The target is a lipocalin-like domain-containing protein from Persicobacter.

Target sequence, possibly a single domain of the protein: MNPDGIWNYMEDFGYGKSFGTVEIKSANGIISGIFQLREESEGEAPFEVELKARGKIEDNHLKLQATDYKITKGDPEMDYQLDSWDGQIINDQLIVGEAEDAQGVLGIFTFKREKA

Starting nanobody, numbered sequentially rather than by an antibody scheme: QVQLVESGGGLVQAGGSLRLSCAASGSTFNIYAMGWYRQAPGKQRELVAVITSYGMIVYADSVEGRSTISSDNAKNTVYLQLSSLKPEDTAVYYCNALQRKTDDYREYKRYWGQGTQVTVSS

Backbone model:
């Protein structure tokens, strides 16, 4: 499977949700991604964030680690906790898995895209 | 402490249907995701379906169009209706749940049931 392209992102982490897009590029066995996300949490103002991530495909799982973030709407002083992703590759249009940040918050996420 | 009990498995002919149930009991407050995974002998456990508190519903491609996950929140129970079953659907089906902790809502606990066998004969 080739993961390159633009995916729709959704995540539910129990007290909030996150959604937007992920652009995936692969080269030399290294996967990179750029997330453009909006996050809405209980009792907090919504915000938008850009994340950069790197990782690989291993045993039919896409594994990514966020390396950088930038708050694109909301409080620019926010201390955003970087995520890691472990997703099962279901097919060319769907990856499903778990995302966990440095504080241990766990969400269920999907990458979805239209058939080519 | 949450206990998950699966039921509804069994032997069925190809083309048949089964309804799996998973009842959560104990301290079930703050469960935010429940789902079904399956494992055939010699294979890795794989996703079948998941439903979350914010309404995310996801199906694995191998069961898409042949299954429906639903929940009864009053009973803390999720159901997986499987139809048009094939021999490759033979596996132990496990219920999974994620719960936010009450003393730190950002932390979670994970629970697995003991599994229910589904066997599809040709």
């Amino acid at each position: 499977m080739n993961p390159d392209g633009i995916w729709n992102y959704m995540e539910d982490f129990g007290y909030g949700k996150s959604f937007g897009t992920v652009e995936i590029k692969s080269a030399n066995g290294i996967i990179s991604g750029i997330f453009q996300l909006r996050e809405e949490s209980e009792g907090e103002a919504p915000f938008e964030v850009e994340l950069k991530a790197r990782g690989k495909i291993e045993d039919n799982h896409l594994k990514l680690q966020a390396t950088d973030y930038k708050i694109t709407k909301g409080d620019p002083e926010m201390d955003y906790q970087l995520d890691s992703w472990d997703g099962q590759i279901i097919n060319d249009q769907l990856i499903v898995g778990e995302a966990e940040d440095a504080q241990g918050v766990l969400g269920i996420f999907t990458f979805k895209r239209e058939k080519a | 402490q949450v206990q998950l009990v699966e039921s509804g498995g069994g032997l069925v002919q190809a083309g048949g249907s089964l309804r799996l149930s998973c009842a959560a009991s104990g301290s079930t407050f703050n469960i935010y995701a429940m789902g079904w995974y399956r494992q055939a002998p010699g294979k890795q456990r794989e996703l079948v379906a998941v439903i979350t508190s914010y309404g995310m519903i996801v199906y694995a491609d191998s069961v898409e169009g042949r299954s429906t996950i639903s929940s009864d929140n009053a009973k803390n129970t999720v159901y997986l209706q499987l139809s048009s079953l094939k021999p490759e659907d033979t596996a132990v089906y496990y219920c999974n749940a994620l719960q936010r902790k009450t003393d730190d809502y950002r932390e979670y606990k994970r629970y697995w049931g003991q599994g229910t066998q589904v066997t599809v004969s040709s």

Every structure and every change in binding described here is a prediction, with no measurement behind it.

What happens in the first trial, with Asp103Tyr/Tyr108Ser in the binder's CDR3?

Result: The variant outperforms the starting design in silico and becomes the parent for what follows. Binder Tyr108 rested against target Leu106. Serine keeps that contact, hydrogen-bonds to the Leu106 backbone, and forms a backbone-to-backbone bond with target Gly104. Elsewhere, binder Asp61 reaches target Ile90, while binder Tyr54 loses its hydrogen bond to target Glu42. Position 103 makes no lasting contact with either side chain. A small residue may let the loop approach the target's strand more closely, though the two edits are not tested apart.

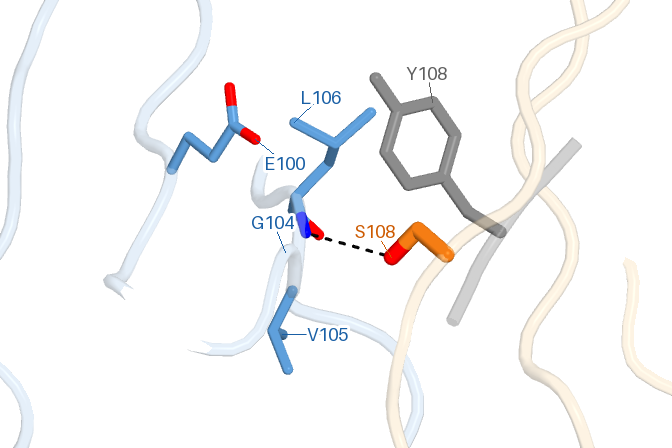
Tyr108Ser beside target Gly104, Val105 and Leu106, with the old side chain gray, the new one orange and the target's residues blue. In every panel, a dashed line is a polar contact in that particular model; a bond that most other predictions lack is treated as absent in the text.

How does Arg100Gln/Arg110His, which replaces two CDR3 arginines, compare with the parent?

Result: Predicted binding is essentially unchanged, and the parent stays. Gln100 still lies against target Tyr15 but gives up the salt bridge to target Glu42. His110 meets target Glu98 through a hydrogen bond and close contact instead of a salt bridge. Binder Leu47 also loses its backbone bond to target Gln88, and binder Val50 leaves target Ile108. Neither salt bridge appears indispensable, although opposing effects could be cancelling.

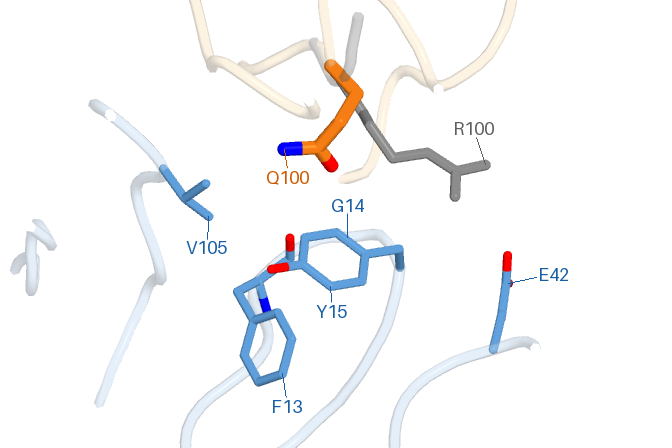
Arg100Gln near target Gly14, Tyr15 and Glu42.

What comes of Tyr32Arg/Met56Tyr, in CDR1 and CDR2?

Result: This is a far poorer predicted binder, and it is dropped. In the parent, Tyr32 lies against target Phe13 and Gly14 and hydrogen-bonds to the backbone of target Leu106. Met56 stretches across target Met10, Glu11, Ile108, Phe109 and Thr110. The variant cannot be placed reliably on the target, so its contacts are unknown. A charge may be unwelcome beside Phe13, or a rigid ring may fit badly where flexible methionine lay.

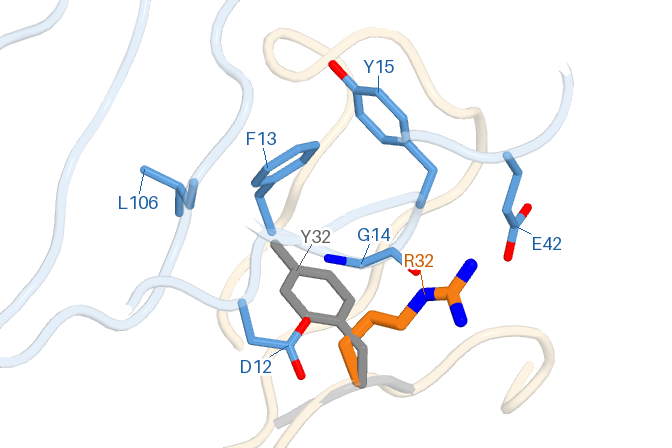
Tyr32Arg, with the variant laid onto the parent's pose, near target Phe13, Gly14 and Leu106.

How does the design respond to Leu98Trp in CDR3?

Result: It underperforms the parent in silico by a wide margin. Binder Leu98 sits against the hydrophobic pair of target Leu106 and Ile108. Tryptophan keeps Ile108 but leaves Leu106, instead touching and hydrogen-bonding to target Glu98. Binder Val50 loses target Ile108, and binder Arg106 loses target Tyr15. The large ring probably disturbs a close fit that the new hydrogen bond cannot make up for. Leucine stays.

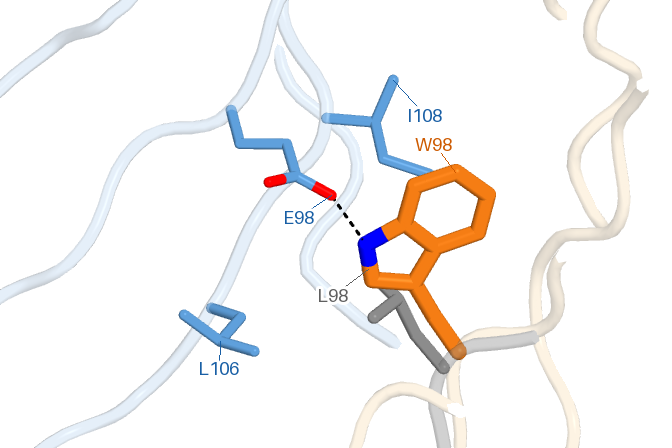
Leu98Trp beside target Glu98, Leu106 and Ile108.

Where does Ser53Pro/Arg106Trp, spanning CDR2 and CDR3, leave the design?

Result: Predicted binding is much weaker, and neither edit is kept. Binder Ser53 hydrogen-bonded to target Asp12 through both backbone and side chain. Proline has neither an amide hydrogen nor a hydroxyl, and only grazes target Asp12 and Gly14. Binder Trp106 preserves arginine's contact with target Tyr15 but cannot replace its salt bridge to target Glu44. Both edits remove a partner for an acidic residue, so either could be responsible.

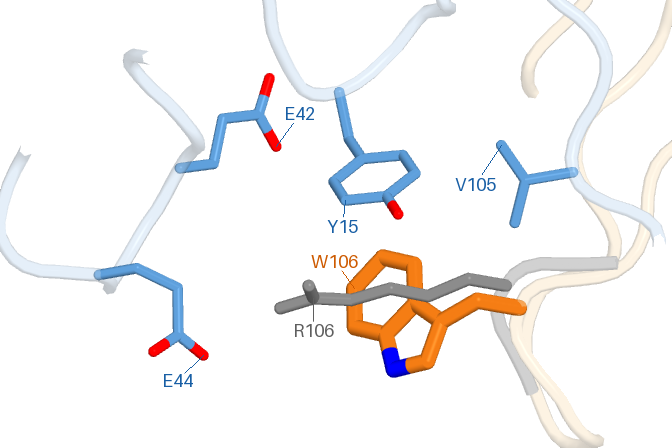
Arg106Trp near target Tyr15, Glu42 and Glu44.

What does Leu98Met do in CDR3?

Result: The variant is a much poorer predicted binder than the parent, which remains in place. Methionine touches target Leu106 and Ile108, just as leucine does, and also reaches target Glu98, so the contacts alone do not explain the drop. Taken with the tryptophan trial, it suggests that leucine's compact, branched shape matters here more than hydrophobicity in general.

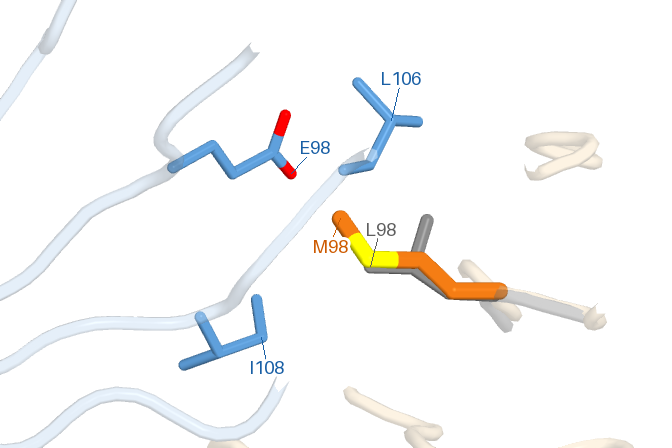
Leu98Met beside target Glu98, Leu106 and Ile108.

What is the effect of Val58Phe in CDR2?

Result: In silico it falls far short of the parent and is set aside. Binder Val58 rests on target Val96, and phenylalanine holds that contact while extending to target Thr110. No lost contact accounts for the outcome. The ring may simply be too bulky against this flat face of the target's strands.

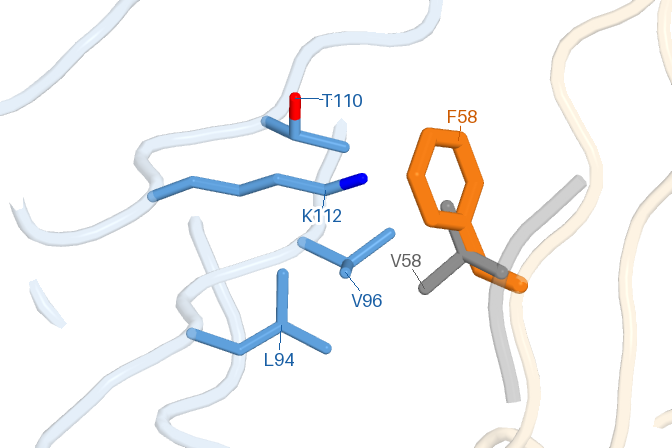
Val58Phe near target Leu94, Val96 and Thr110.

How does Arg110Lys, at the end of CDR3, fare?

Result: Predicted binding is stronger, and this variant becomes the parent. Arginine formed a salt bridge with target Glu98. Lysine retains it and also settles against target Glu98 and Leu106. Its slimmer chain plausibly allows both charge pairing and contact with the neighboring leucine, a combination that neither arginine nor the earlier histidine shows.

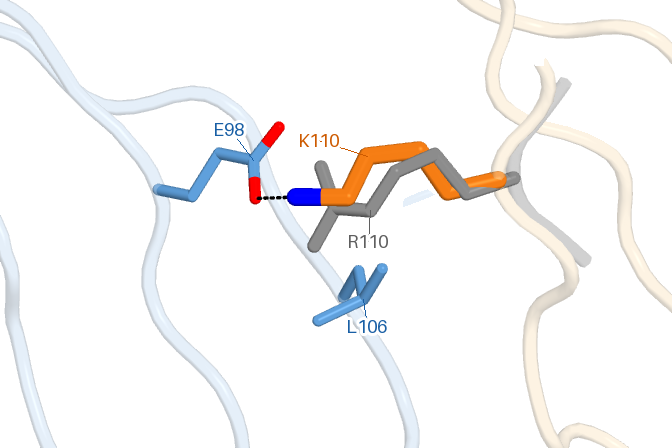
Arg110Lys beside target Glu98 and Leu106.

What follows from Ser53Val/Arg106Trp in CDR2 and CDR3?

Result: The variant underperforms the parent in silico and is not carried forward. Val53 loses serine's hydrogen bonds to target Asp12 and only brushes it. Binder Trp106 now lies against target Gln103, without arginine's contact with target Tyr15 or salt bridge to target Glu44. Binder Tyr54 regains its bond to target Glu42 but leaves target Lys17. The setback is milder than in the proline trial, perhaps because valine constrains the backbone less, but the parents differ and neither trial isolates an edit.

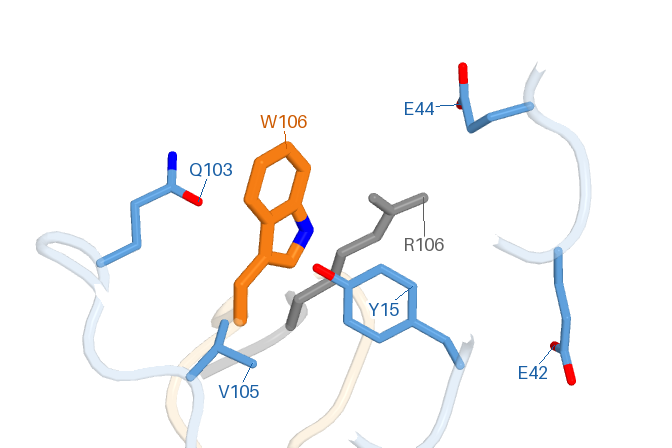
Arg106Trp near target Tyr15, Glu44 and Gln103.

What does Tyr54Ala in CDR2 do to the design?

Result: The variant and the parent perform about equally in silico, so tyrosine stays. Binder Tyr54 touched target Asp12, Gly16 and Lys17 and made a backbone hydrogen bond to Asp12. Alanine has only faint contact with Asp12, and binder Ser53 loses its own backbone bond to that residue. The contacts do not explain why this costs so little, but they show that a residue with an extensive footprint can be dispensable.

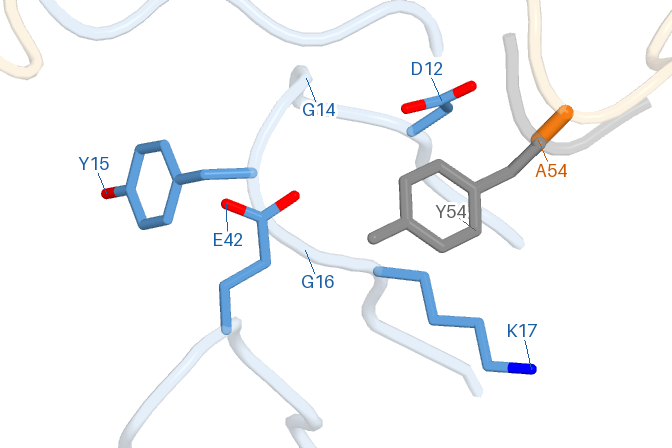
Tyr54Ala near target Asp12, Gly16 and Lys17.

How does the design take Tyr32Phe in CDR1?

Result: Predicted binding holds level, and the parent is retained. Removing the hydroxyl removes the hydrogen bond to the backbone of target Leu106. The ring still lies against target Phe13 and Gly14, and now touches target Asp12 too. This suggests that the ring supplies most of what position 32 contributes.

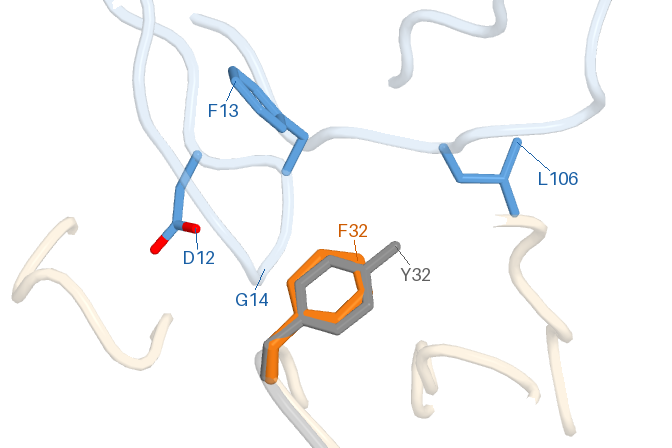
Tyr32Phe beside target Asp12, Phe13, Gly14 and Leu106.

What happens with Arg106Tyr/Ser108Leu, both in CDR3?

Result: This pair makes a far poorer predicted binder and is discarded. Binder Tyr106 loses arginine's contacts with target Tyr15 and Glu44, and only skims target Gln103. Binder Leu108 still touches target Leu106 but lacks serine's hydrogen bonds to the backbones of target Gly104 and Leu106. Binder Val50 and Glu107 also lose contact with target Ile108 and Gly104, respectively. The outcome fits a preference for arginine at 106, a small polar residue at 108, or both.

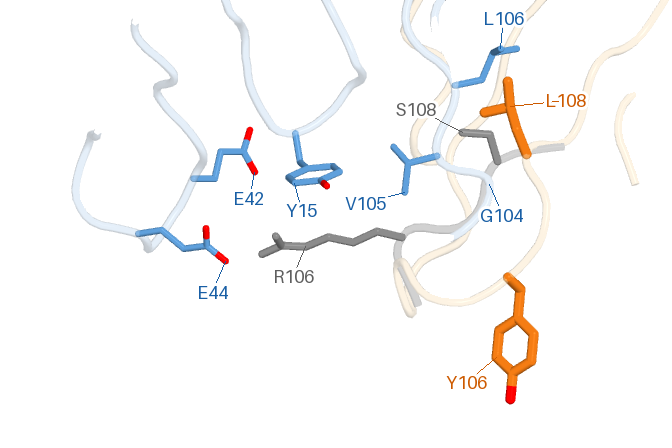
Ser108Leu and Arg106Tyr near target Tyr15, Glu44, Gly104 and Leu106.

Where does Arg100Leu in CDR3 stand against the parent?

Result: It is a better predicted binder and takes over as the parent. Arginine touched target Tyr15 and formed a salt bridge with target Glu42. Leucine gives up the bridge and lies against both target Gly14 and Tyr15. Binder Tyr54 now hydrogen-bonds to Glu42, and binder Ser108 reaches target Val105, while binder Glu107 leaves target Gly104. Since the earlier glutamine variant also dropped the charge but brought no gain, the benefit probably comes from leucine's nonpolar fit against this loop.

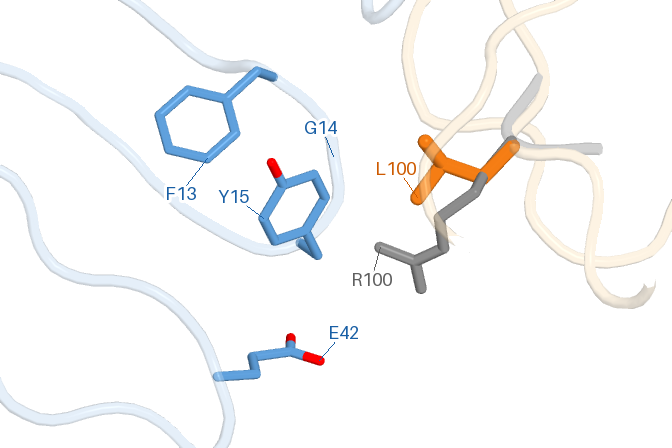
Arg100Leu near target Gly14, Tyr15 and Glu42.

What do the CDR3 edits Lys101Arg/Tyr105Ile bring?

Result: There is no clear change in predicted binding, and the parent stays. Neither position keeps a persistent contact with the target, before or after. Binder Tyr105 touched target Tyr15 in the starting design but no longer does in the parent, which may be why its ring can go without cost.

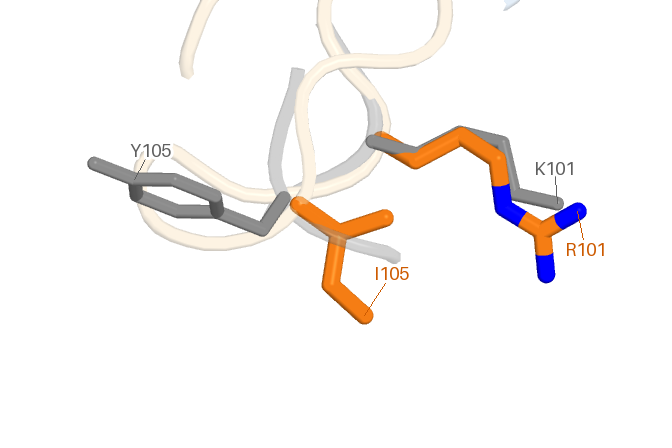
Tyr105Ile and Lys101Arg, with no target residue close enough to be drawn.

How does Lys101Arg/Thr102Ser in CDR3 compare?

Result: It matches the parent in silico and is not adopted. One edit preserves a positive charge and the other a hydroxyl. Neither the old nor the new side chains engage the target steadily, so the interface presumably has little way to distinguish them.

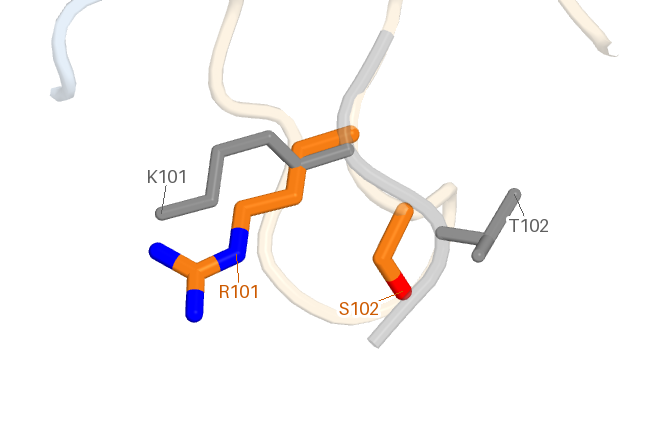
Lys101Arg and Thr102Ser, with no target residue within drawing range.

What does Thr102Ser do alone?

Result: Predicted binding is much the same, so threonine stays. Position 102 remains off the interface when its methyl group is removed. Binder Lys110 gains close contact with target Glu98, without any evident benefit.

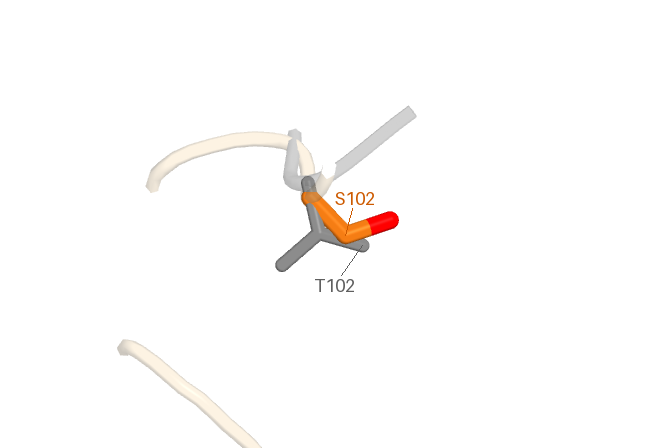
Thr102Ser, with no target residue near enough to be shown.

What does Lys101Arg do alone?

Result: The variant is neither a better nor a poorer predicted binder, and lysine stays. Neither side chain holds on to the target. With Thr102Ser also neutral alone, the pair's earlier result is unlikely to hide opposing effects.

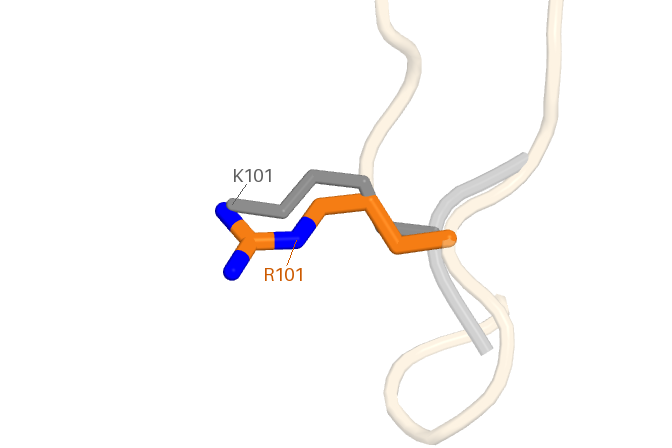
Lys101Arg, with no target residue close enough to appear.

The best design overall carries Arg100Leu/Asp103Tyr/Tyr108Ser/Arg110Lys. Its predicted binding is far stronger than that of the starting design, and its interface is modelled with confidence.

Final sequence: QVQLVESGGGLVQAGGSLRLSCAASGSTFNIYAMGWYRQAPGKQRELVAVITSYGMIVYADSVEGRSTISSDNAKNTVYLQLSSLKPEDTAVYYCNALQLKTYDYRESKKYWGQGTQVTVSS

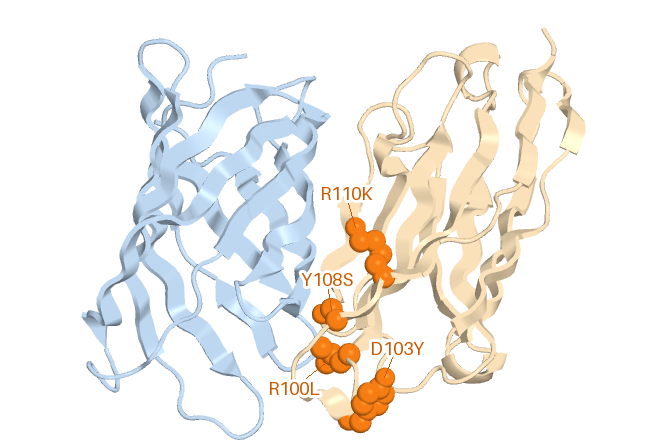
The whole final complex, with the target pale blue, the binder pale orange and the side chains that differ from the start as orange spheres.

The predictions favor a binder that covers the target's strands with closely fitting nonpolar side chains: leucine at binder position 98 against target Leu106 and Ile108, and valine at 58 against target Val96. Binder Met56, over target Met10 and Ile108, is best left in place, though it is changed only as part of a pair. Along the target loop from Phe13 to Tyr15, they favor an aromatic ring at binder position 32 and leucine at 100.

Among the polar contacts, they favor lysine at binder position 110, which pairs with target Glu98 while touching target Leu106. With less certainty, since the evidence comes from paired edits, they also favor serine at 108 against the target backbone, serine at 53 near target Asp12, and arginine at 106 facing target Tyr15 and Glu44. Binder positions 54, 101, 102 and 105 tolerate the edits tried.

The changes to avoid, by these predictions, are longer or bulkier side chains at binder positions 58 and 98, even when they add contacts, along with the Tyr32Arg/Met56Tyr pair and combinations that put an aromatic ring at 106 while removing the serine at 53 or 108.